# Designing a nanobody against a bacterial CRM domain

The target is a bacterial CRM domain-containing protein, or possibly one domain of it. The binding site spans its N-terminal tail, the following helix, and neighbouring loops and strands.

Target sequence: MTLNKAQLKTLKQLSHHLEPIILMGGKGLTEAVHKEIDLALDSHELIKIKLSSKEKAEKELLAETICKKHDATLIAQIGHVITIYRKSQKPSDSEGA

Starting nanobody: QVQLQESGGGLVQPGGSLRLSCSASGSIISDFIMGWYRQALGKQRELVANIANAGTSYYIDSVKGRFTISRDNAKNMVYLQMNSLKPEDTAVYFCNAFEIRISPNGEGEEYWGQGTQVTVSS

Structure prediction before any mutation:
């Protein structure tokens, strides 16, 4: 499953001025960080995460792990920051009173 | 299928304001990145602004600070407030709905309105 070039370009453009709202600390990819990522994706759909590692191979693994765990799509990776996207999973017409 | 209908275009003097509206029908716009594009005579159609479902917005530099895009998902409406209008803003303005859909072929749906003319002239 993939996004086409136009979809990626549009999401990158929208994300350009976003600041990371999740900053991974020295403890790395903890359960608490996973919960924070899930809530942020539900609220914003398009988010930036600052990764805890500077090593290229570790950053790639973290990005892959996060995207797989959260069913999110990687939009961009620049330095320590990844941009990911997931449609909100809250149906608009299923809210209780 | 989404059908888009623009309104609010017209003739205005430099420095004036207009509010464009886009009414969507046939589907809920929460699945779409909504946008406004414009095409001036003899030029290619260009993005003006777009807005994601949760409100993240992008503007081209020439309209930043003067134009505001907004959406009302409950009413299936998108708006473009245009302030401090200049002659170079003269164009046909198009509403756009751009679906972000993960699929085997990478294809999402894209829909366009018919356009509304904005003319800024003294």
């Amino acid at each position: 499953m993939t996004l086409n070039k136009a979809q990626l370009k549009t999401l990158k453009q929208l994300s350009h001025h976003l600041e990371p709202i999740i900053l991974m600390g020295g403890k790395g990819l903890t359960e608490a960080v996973h919960k924070e990522i899930d809530l942020a994706l539900d609220s914003h759909e398009l988010i930036k995460i600052k990764l805890s590692s500077k090593e290229k191979a570790e950053k790639e693994l973290l990005a892959e792990t996060i995207c797989k765990k959260h069913d999110a799509t990687l939009i961009a990776q620049i330095g320590h920051v990844i941009t990911i996207y997931r449609k909100s999973q809250k149906p608009s017409d299923s809210e209780g009173a | 299928q989404v059908q888009l209908q623009e309104s609010g275009g017209g003739l205005v003097q430099p420095g004036g304001s207009l509010r464009l509206s886009c009414s969507a029908s046939g589907s809920i716009i929460s699945d779409f990145i909504m946008g406004w594009y414009r095409q001036a005579l003899g030029k290619q159609r260009e993005l003006v602004a777009n807005i994601a479902n949760a409100g993240t917005s992008y503007y081209i530099d020439s309209v930043k600070g003067r134009f505001t895009i907004s959406r009302d998902n409950a009413k299936n409406m998108v708006y473009l407030q245009m302030n401090s209008l200049k002659p170079e803003d003269t164009a046909v303005y198009f509403c756009n709905a751009f679906e972000i859909r993960i699929s085997p072929n990478g294809e999402g749906e894209e829909y366009w309105g018919q356009g509304t003319q904005v003319t800024v002239s003294s």

Every structure and binding outcome here is a prediction, with no affinity measurement behind it. Numbering runs sequentially along each chain. Edited residues belong to the nanobody, and the residues they touch belong to the target. Each design is built on and compared with the reference, the best design so far, which only an improvement replaces.

## Design 1

Nanobody I51, in CDR2, grazes target L14, while P104, in CDR3, rests on M1. What do I51->R and P104->I do?

Predicted binding is weaker. No reliable pose emerges, so contacts cannot show which edit is responsible.

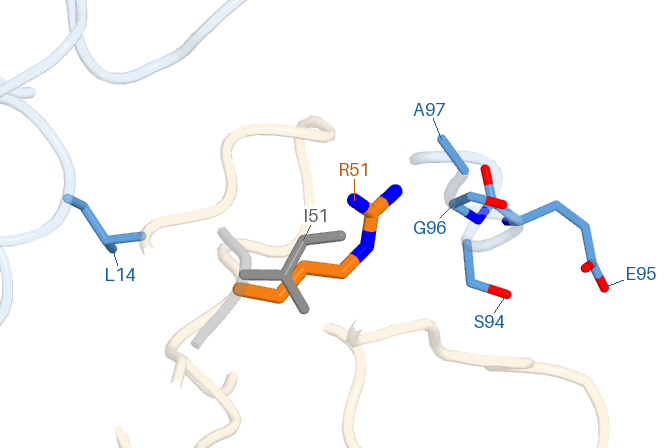
I51->R is shown with target L14 and S94 to A97, with the old side chain gray, the new one orange and target residues blue. The close-ups each come from a single predicted structure, whose polar contacts are dashed; the description keeps to bonds found in a majority of the models.

## Design 2

Y58 in CDR2 lies against target Q13, and the backbone of R101 in CDR3 hydrogen-bonds to Q7. How do Y58->R and R101->S fare?

They weaken predicted binding and leave the pose uncertain. Losing the flat aromatic ring may matter, but neither edit is tested alone.

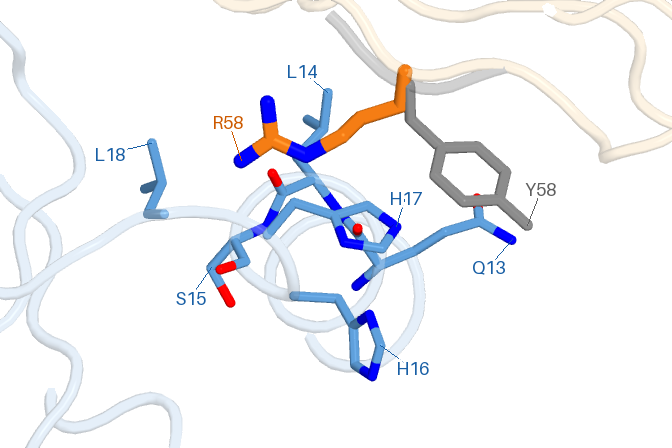
Y58->R is shown with target Q13 to L18.

## Design 3

I33 in CDR1 sits against target T10 and L14. What follows from I33->V?

Predicted binding is stronger, making this the reference. Valine keeps both contacts with one carbon fewer, suggesting an easier fit against the helix.

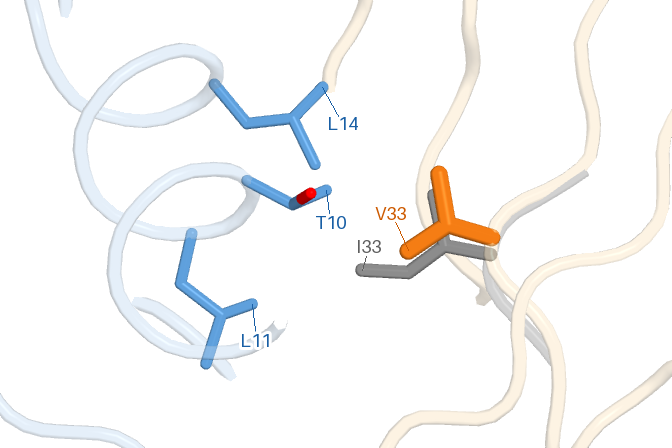
I33->V is shown with target T10, L11 and L14.

## Design 4

In CDR3, F98 covers target A6, Q7 and T10, and I102 touches M1, T2, L3 and Y85. S103 and G106 hydrogen-bond through their backbones to T2 and N4. What about F98->I, I102->V, S103->Y and G106->L?

Predicted binding is far weaker, with no dependable pose. Bulky replacements for two small residues might disturb the loop along the target's tail.

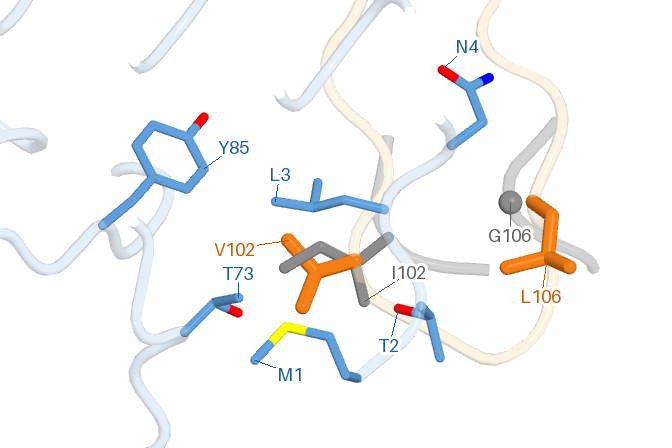
I102->V and G106->L are shown with target M1 to N4 and Y85.

## Design 5

A52 in CDR2 brushes target L14, F98 covers A6, Q7 and T10, I100 meets Q7, L11 and Y85, and S103 bonds to T2. How does the combination A52->L, F98->L, I100->M and S103->G compare?

Stronger predicted binding makes it the reference. L52 nestles against target L14 and L46, while the other three keep their partners. Nanobody A54 and E107 gain backbone hydrogen bonds to E45 and N4, though N53 and T56 lose packing. Filling a hydrophobic patch plausibly helps, but no edit earns individual credit.

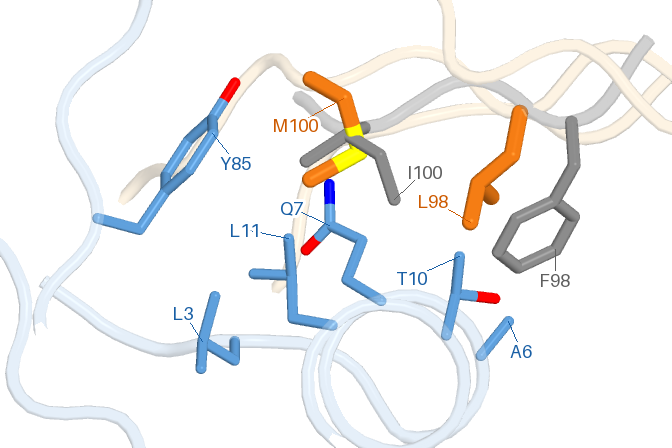
I100->M and F98->L are shown with target A6, Q7, T10, L11 and Y85.

## Design 6

V33 contacts target T10 and L14; M100, Q7, L11 and Y85; I102, M1, L3 and Y85; and P104, M1. What comes of V33->I, M100->I, I102->P and P104->T?

Predicted binding weakens sharply. I33 adds L11 and I100 trades Q7 for L3, but P102 only skims M1 and T104 has no lasting contact. The R101 and G103 hydrogen bonds disappear, suggesting that proline at 102 may distort the loop.

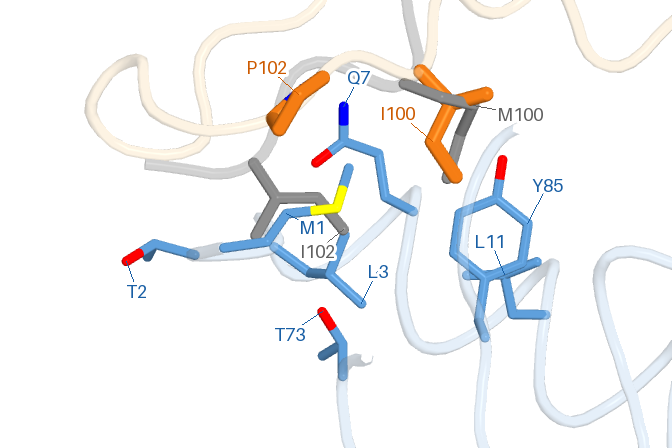
M100->I and I102->P are shown with target M1 to L3, Q7, L11 and Y85.

## Design 7

N50 in CDR2 touches target L14, L98 lies on A6, Q7 and T10, I102 meets M1, L3 and Y85, and E107's backbone bonds to N4 and Q7. Where do N50->R, L98->V, I102->L and E107->T lead?

They give much weaker predicted binding and no trustworthy pose. A long, charged arginine may suit the hydrophobic L14 poorly, though any of the edits could contribute.

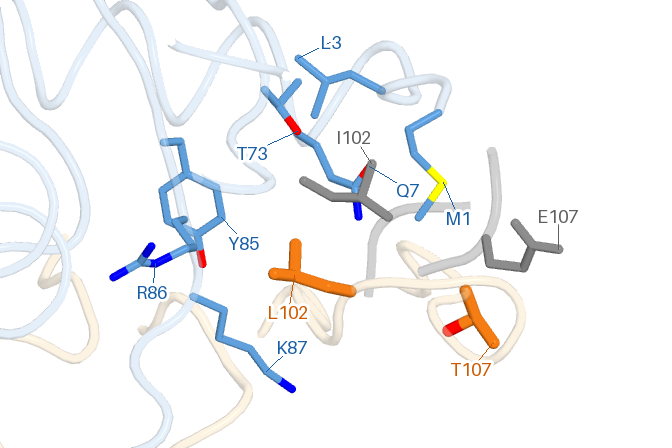
I102->L and E107->T are shown with target M1, L3, Q7 and Y85 to K87.

## Design 8

D31 in CDR1 forms a salt bridge with target K87, I51 grazes L14, L98 covers A6, Q7 and T10, and P104 touches M1. What is the effect of D31->A, I51->P, L98->V and P104->A?

Predicted binding is far weaker, and the pose is unresolved. Alanine cannot form the salt bridge and proline may disrupt the CDR2 strand, but these effects cannot be separated.

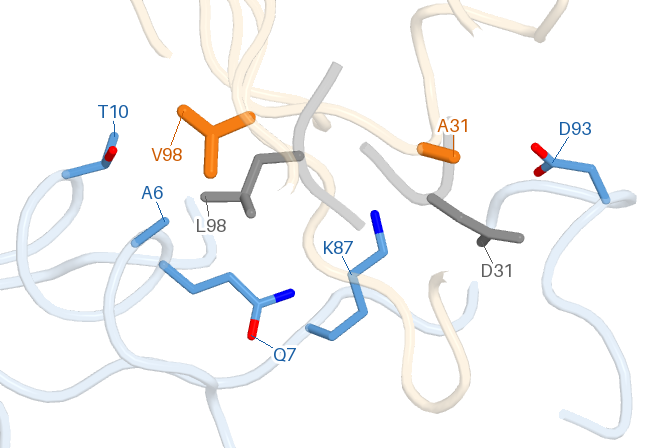
L98->V and D31->A are shown with target A6, Q7, T10 and K87.

## Design 9

I51 skims target L14, M100 meets Q7, L11 and Y85, G103 bonds to T2, and P104 rests on M1. What happens with I51->E, M100->L, G103->P and P104->A?

Much weaker binding is predicted. E51 and L100 keep the old contacts, but P103 loses the T2 bond and A104 leaves M1. Bonds to N4 and E45 also go. Proline is rigid and lacks a backbone NH, which may prevent pairing with the tail.

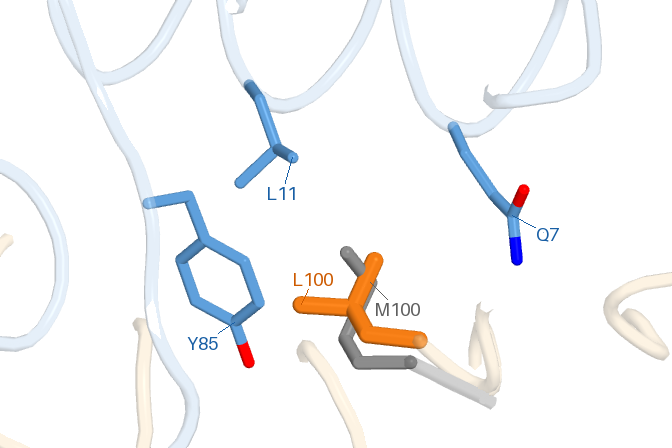
M100->L is shown with target Q7, L11 and Y85.

## Design 10

The backbone of G106 hydrogen-bonds to target N4. What does G106->E do alone?

It weakens predicted binding. E106 finds no steady partner, R101 and G103 lose their bonds to Q7 and T2, and I102 leaves Y85. Glycine probably permits a loop shape that glutamate disfavours.

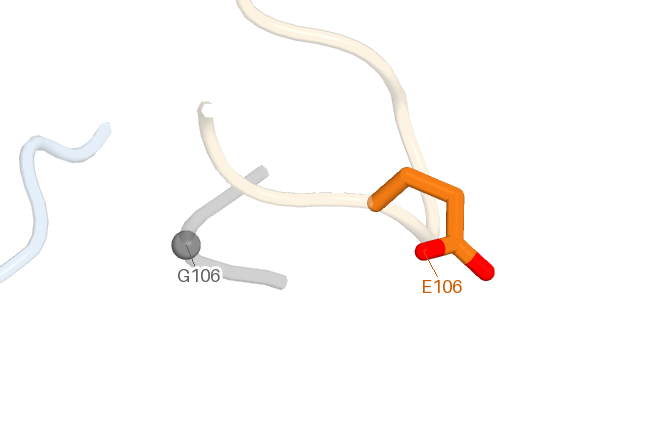
G106->E is shown, with no target residue close enough to draw.

## Design 11

G103 pairs backbone to backbone with target T2. How does G103->V fare?

Predicted binding becomes far weaker. V103 only brushes M1, R101 loses its Q7 bond, and I102 leaves L3 and Y85. Since serine and glycine both support the pairing, valine's branched bulk is the likely problem.

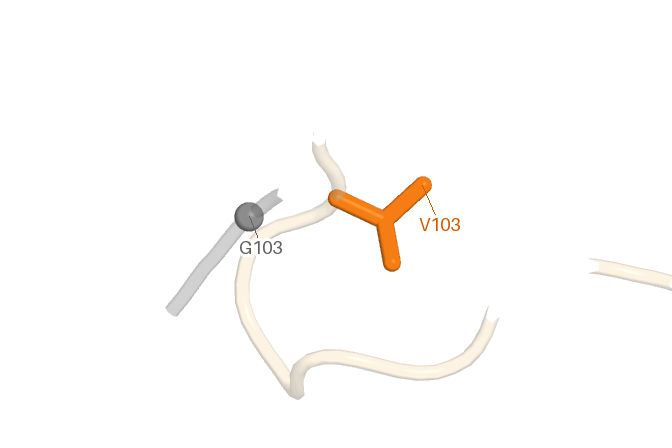
G103->V is shown, with no target residue close enough to draw.

## Design 12

N50 touches target L14, T56 in CDR2 grazes L14, L18 and H44, I102 meets M1, L3 and Y85, and G103 bonds to T2. What follows from N50->Y, T56->V, I102->V and G103->K?

The result is much weaker predicted binding, without a reliable pose. A large residue at 103 is again a suspect, although not an isolated one.

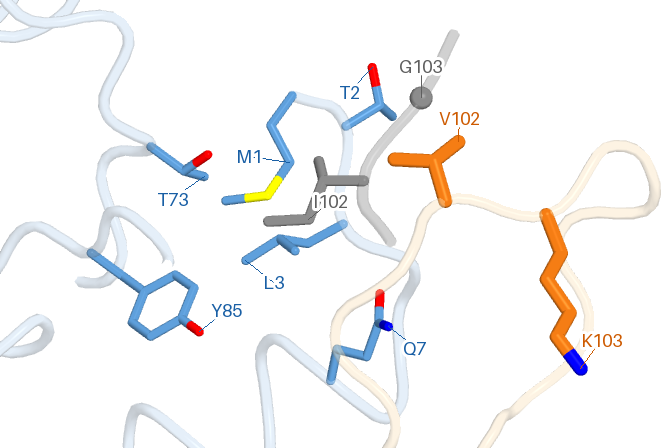
I102->V and G103->K are shown with target M1 to L3, Q7 and Y85.

## Design 13

A54 in CDR2 lies against target H44 and E45, bonding to E45 through its backbone. What does A54->G change?

Predicted binding is weaker. G54 only skims S43, H44 and E45. Nanobody D31 and T56 gain packing, but three CDR3 residues lose hydrogen bonds. Removing the methyl group probably loosens the local fit, while the distant losses are unexplained.

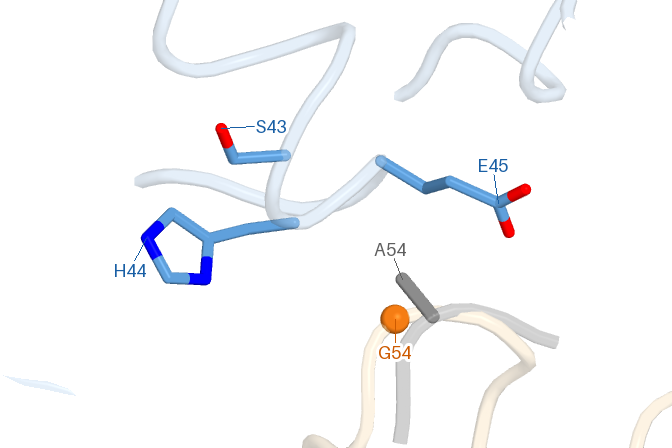
A54->G is shown with target S43, H44 and E45.

## Design 14

I28 in CDR1 has no steady contact, and T56 lightly touches target L14, L18 and H44. How do I28->S and T56->I compare?

Predicted binding is stronger, and this becomes the reference. I56 packs against L14, L18 and L46, and D31 gains packing on K87, although E107 loses its bonds. With S28 still making no contact, the larger hydrophobic residue at 56 is the likelier cause.

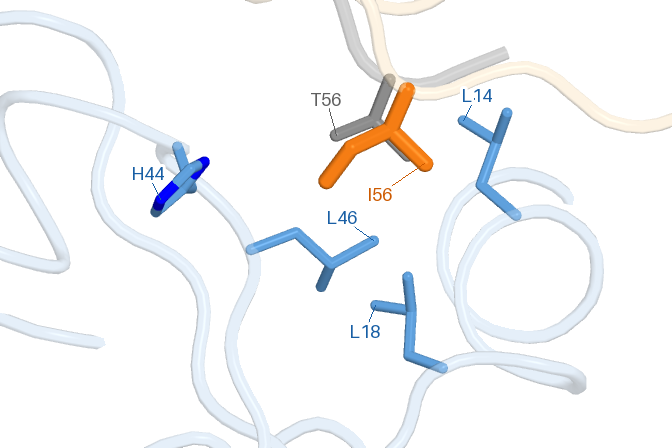
T56->I is shown with target L14, L18, H44 and L46.

## Design 15

S30 in CDR1 makes no lasting target contact. What does S30->T do?

Predicted binding is essentially unchanged, so the reference stays. T30 also lacks a partner, probably leaving its extra methyl group nothing to do.

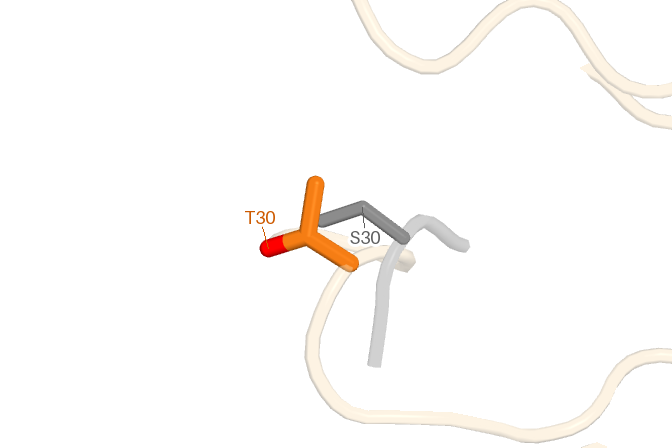
S30->T is shown, with no target residue close enough to draw.

## Design 16

A54 still contacts target H44 and E45, with a backbone bond to E45. How does A54->G fare in the current reference?

Predicted binding stays about the same, and alanine is retained. G54 only brushes S43 and H44, but CDR3 keeps its bonds this time. Nearby I56 may compensate, suggesting that an edit's cost depends on its neighbours.

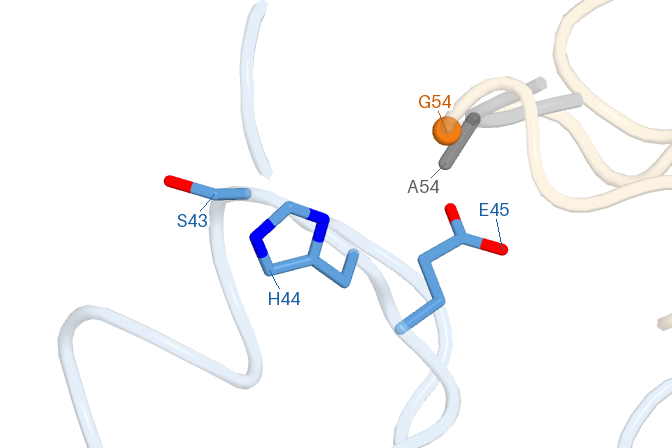
A54->G is shown with target S43, H44 and E45.

## Design 17

P104 rests on target M1, and G106 bonds to N4. What comes of P104->V and G106->E?

Weaker binding is predicted. V104 just grazes T2, E106 has no steady contact, and nanobody G108 loses its bond to N4. As in design 10, glutamate may reshape the turn.

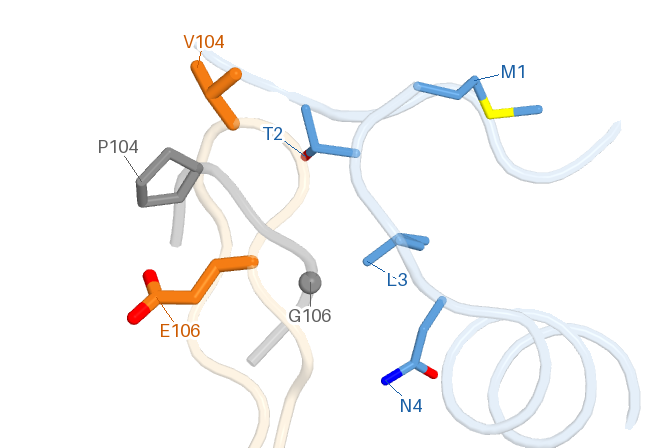
G106->E and P104->V are shown with target M1 to N4.

## Design 18

Y58 lies on target Q13 and L14, L98 covers A6, Q7 and T10, and G103 and G108 bond to T2 and N4. What about Y58->E, L98->W, G103->A and G108->S?

Predicted binding is far weaker, with no credible pose. Losing the tyrosine ring, crowding the helix with tryptophan or stiffening the loop could each contribute.

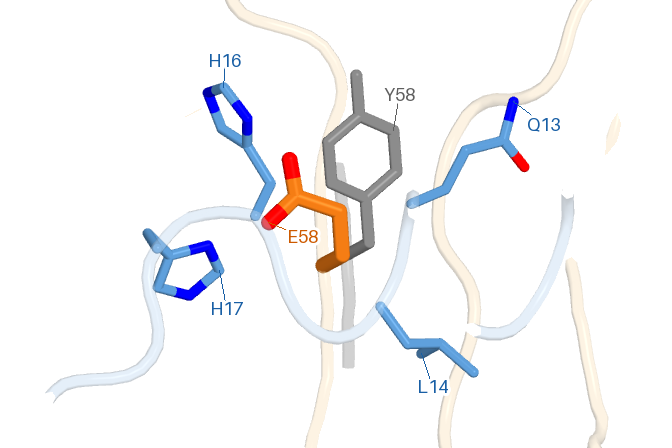
Y58->E is shown with target Q13, L14, H16 and H17.

## Design 19

In CDR3, E99's backbone bonds to target Q7, while N105 has no steady partner. What do E99->D and N105->S do?

Predicted binding is about level, so neither edit is kept. D99 preserves the bond, presumably because it needs no particular side chain, and S105 stays free. New contacts from N50 to Q13 and R101 to K87 may offset G106's lost bond to N4.

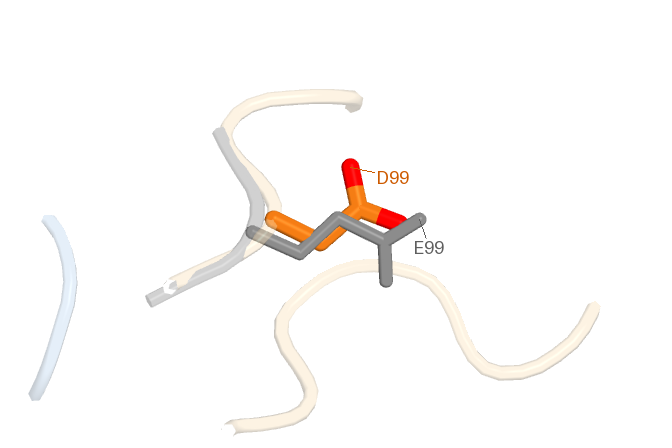
E99->D is shown, with no target residue close enough to draw.

## What the predictions favor

Design 14 is the best overall, with far stronger predicted binding than the start and a confidently modelled interface. It carries I28->S, I33->V, A52->L, T56->I, F98->L, I100->M and S103->G.

Final nanobody: QVQLQESGGGLVQPGGSLRLSCSASGSSISDFVMGWYRQALGKQRELVANILNAGISYYIDSVKGRFTISRDNAKNMVYLQMNSLKPEDTAVYFCNALEMRIGPNGEGEEYWGQGTQVTVSS

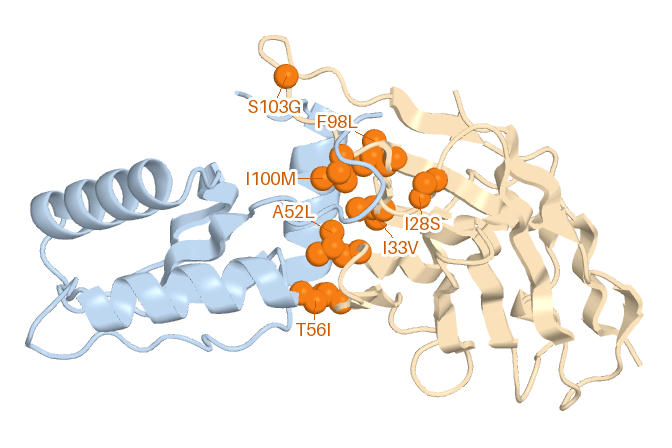
The final complex shows the target in pale blue and the nanobody in pale orange, with changed side chains as orange spheres.

The predictions favor hydrophobic cover for target L14, L18 and L46, supplied by nanobody L52 and I56, with compact V33 and aromatic Y58 alongside. L98 and M100 provide nonpolar packing along the target helix from A6 to L11, and M100 also reaches Y85. At the edges, acidic D31 pairs with target K87, small A54 meets H44 and E45, and framework K64 bonds to H17.

The target's N-terminal region calls for a well-shaped CDR3 backbone that hydrogen-bonds to T2, N4 and Q7, with I102 and P104 packing on the tail. The predictions favor a very small residue at 103 and glycine at 106, and argue against valine at 103 or glutamate at 106. Proline at 102 or 103, branching next to the backbone at 98, and charge at 58 also look risky, although these appear only alongside other edits.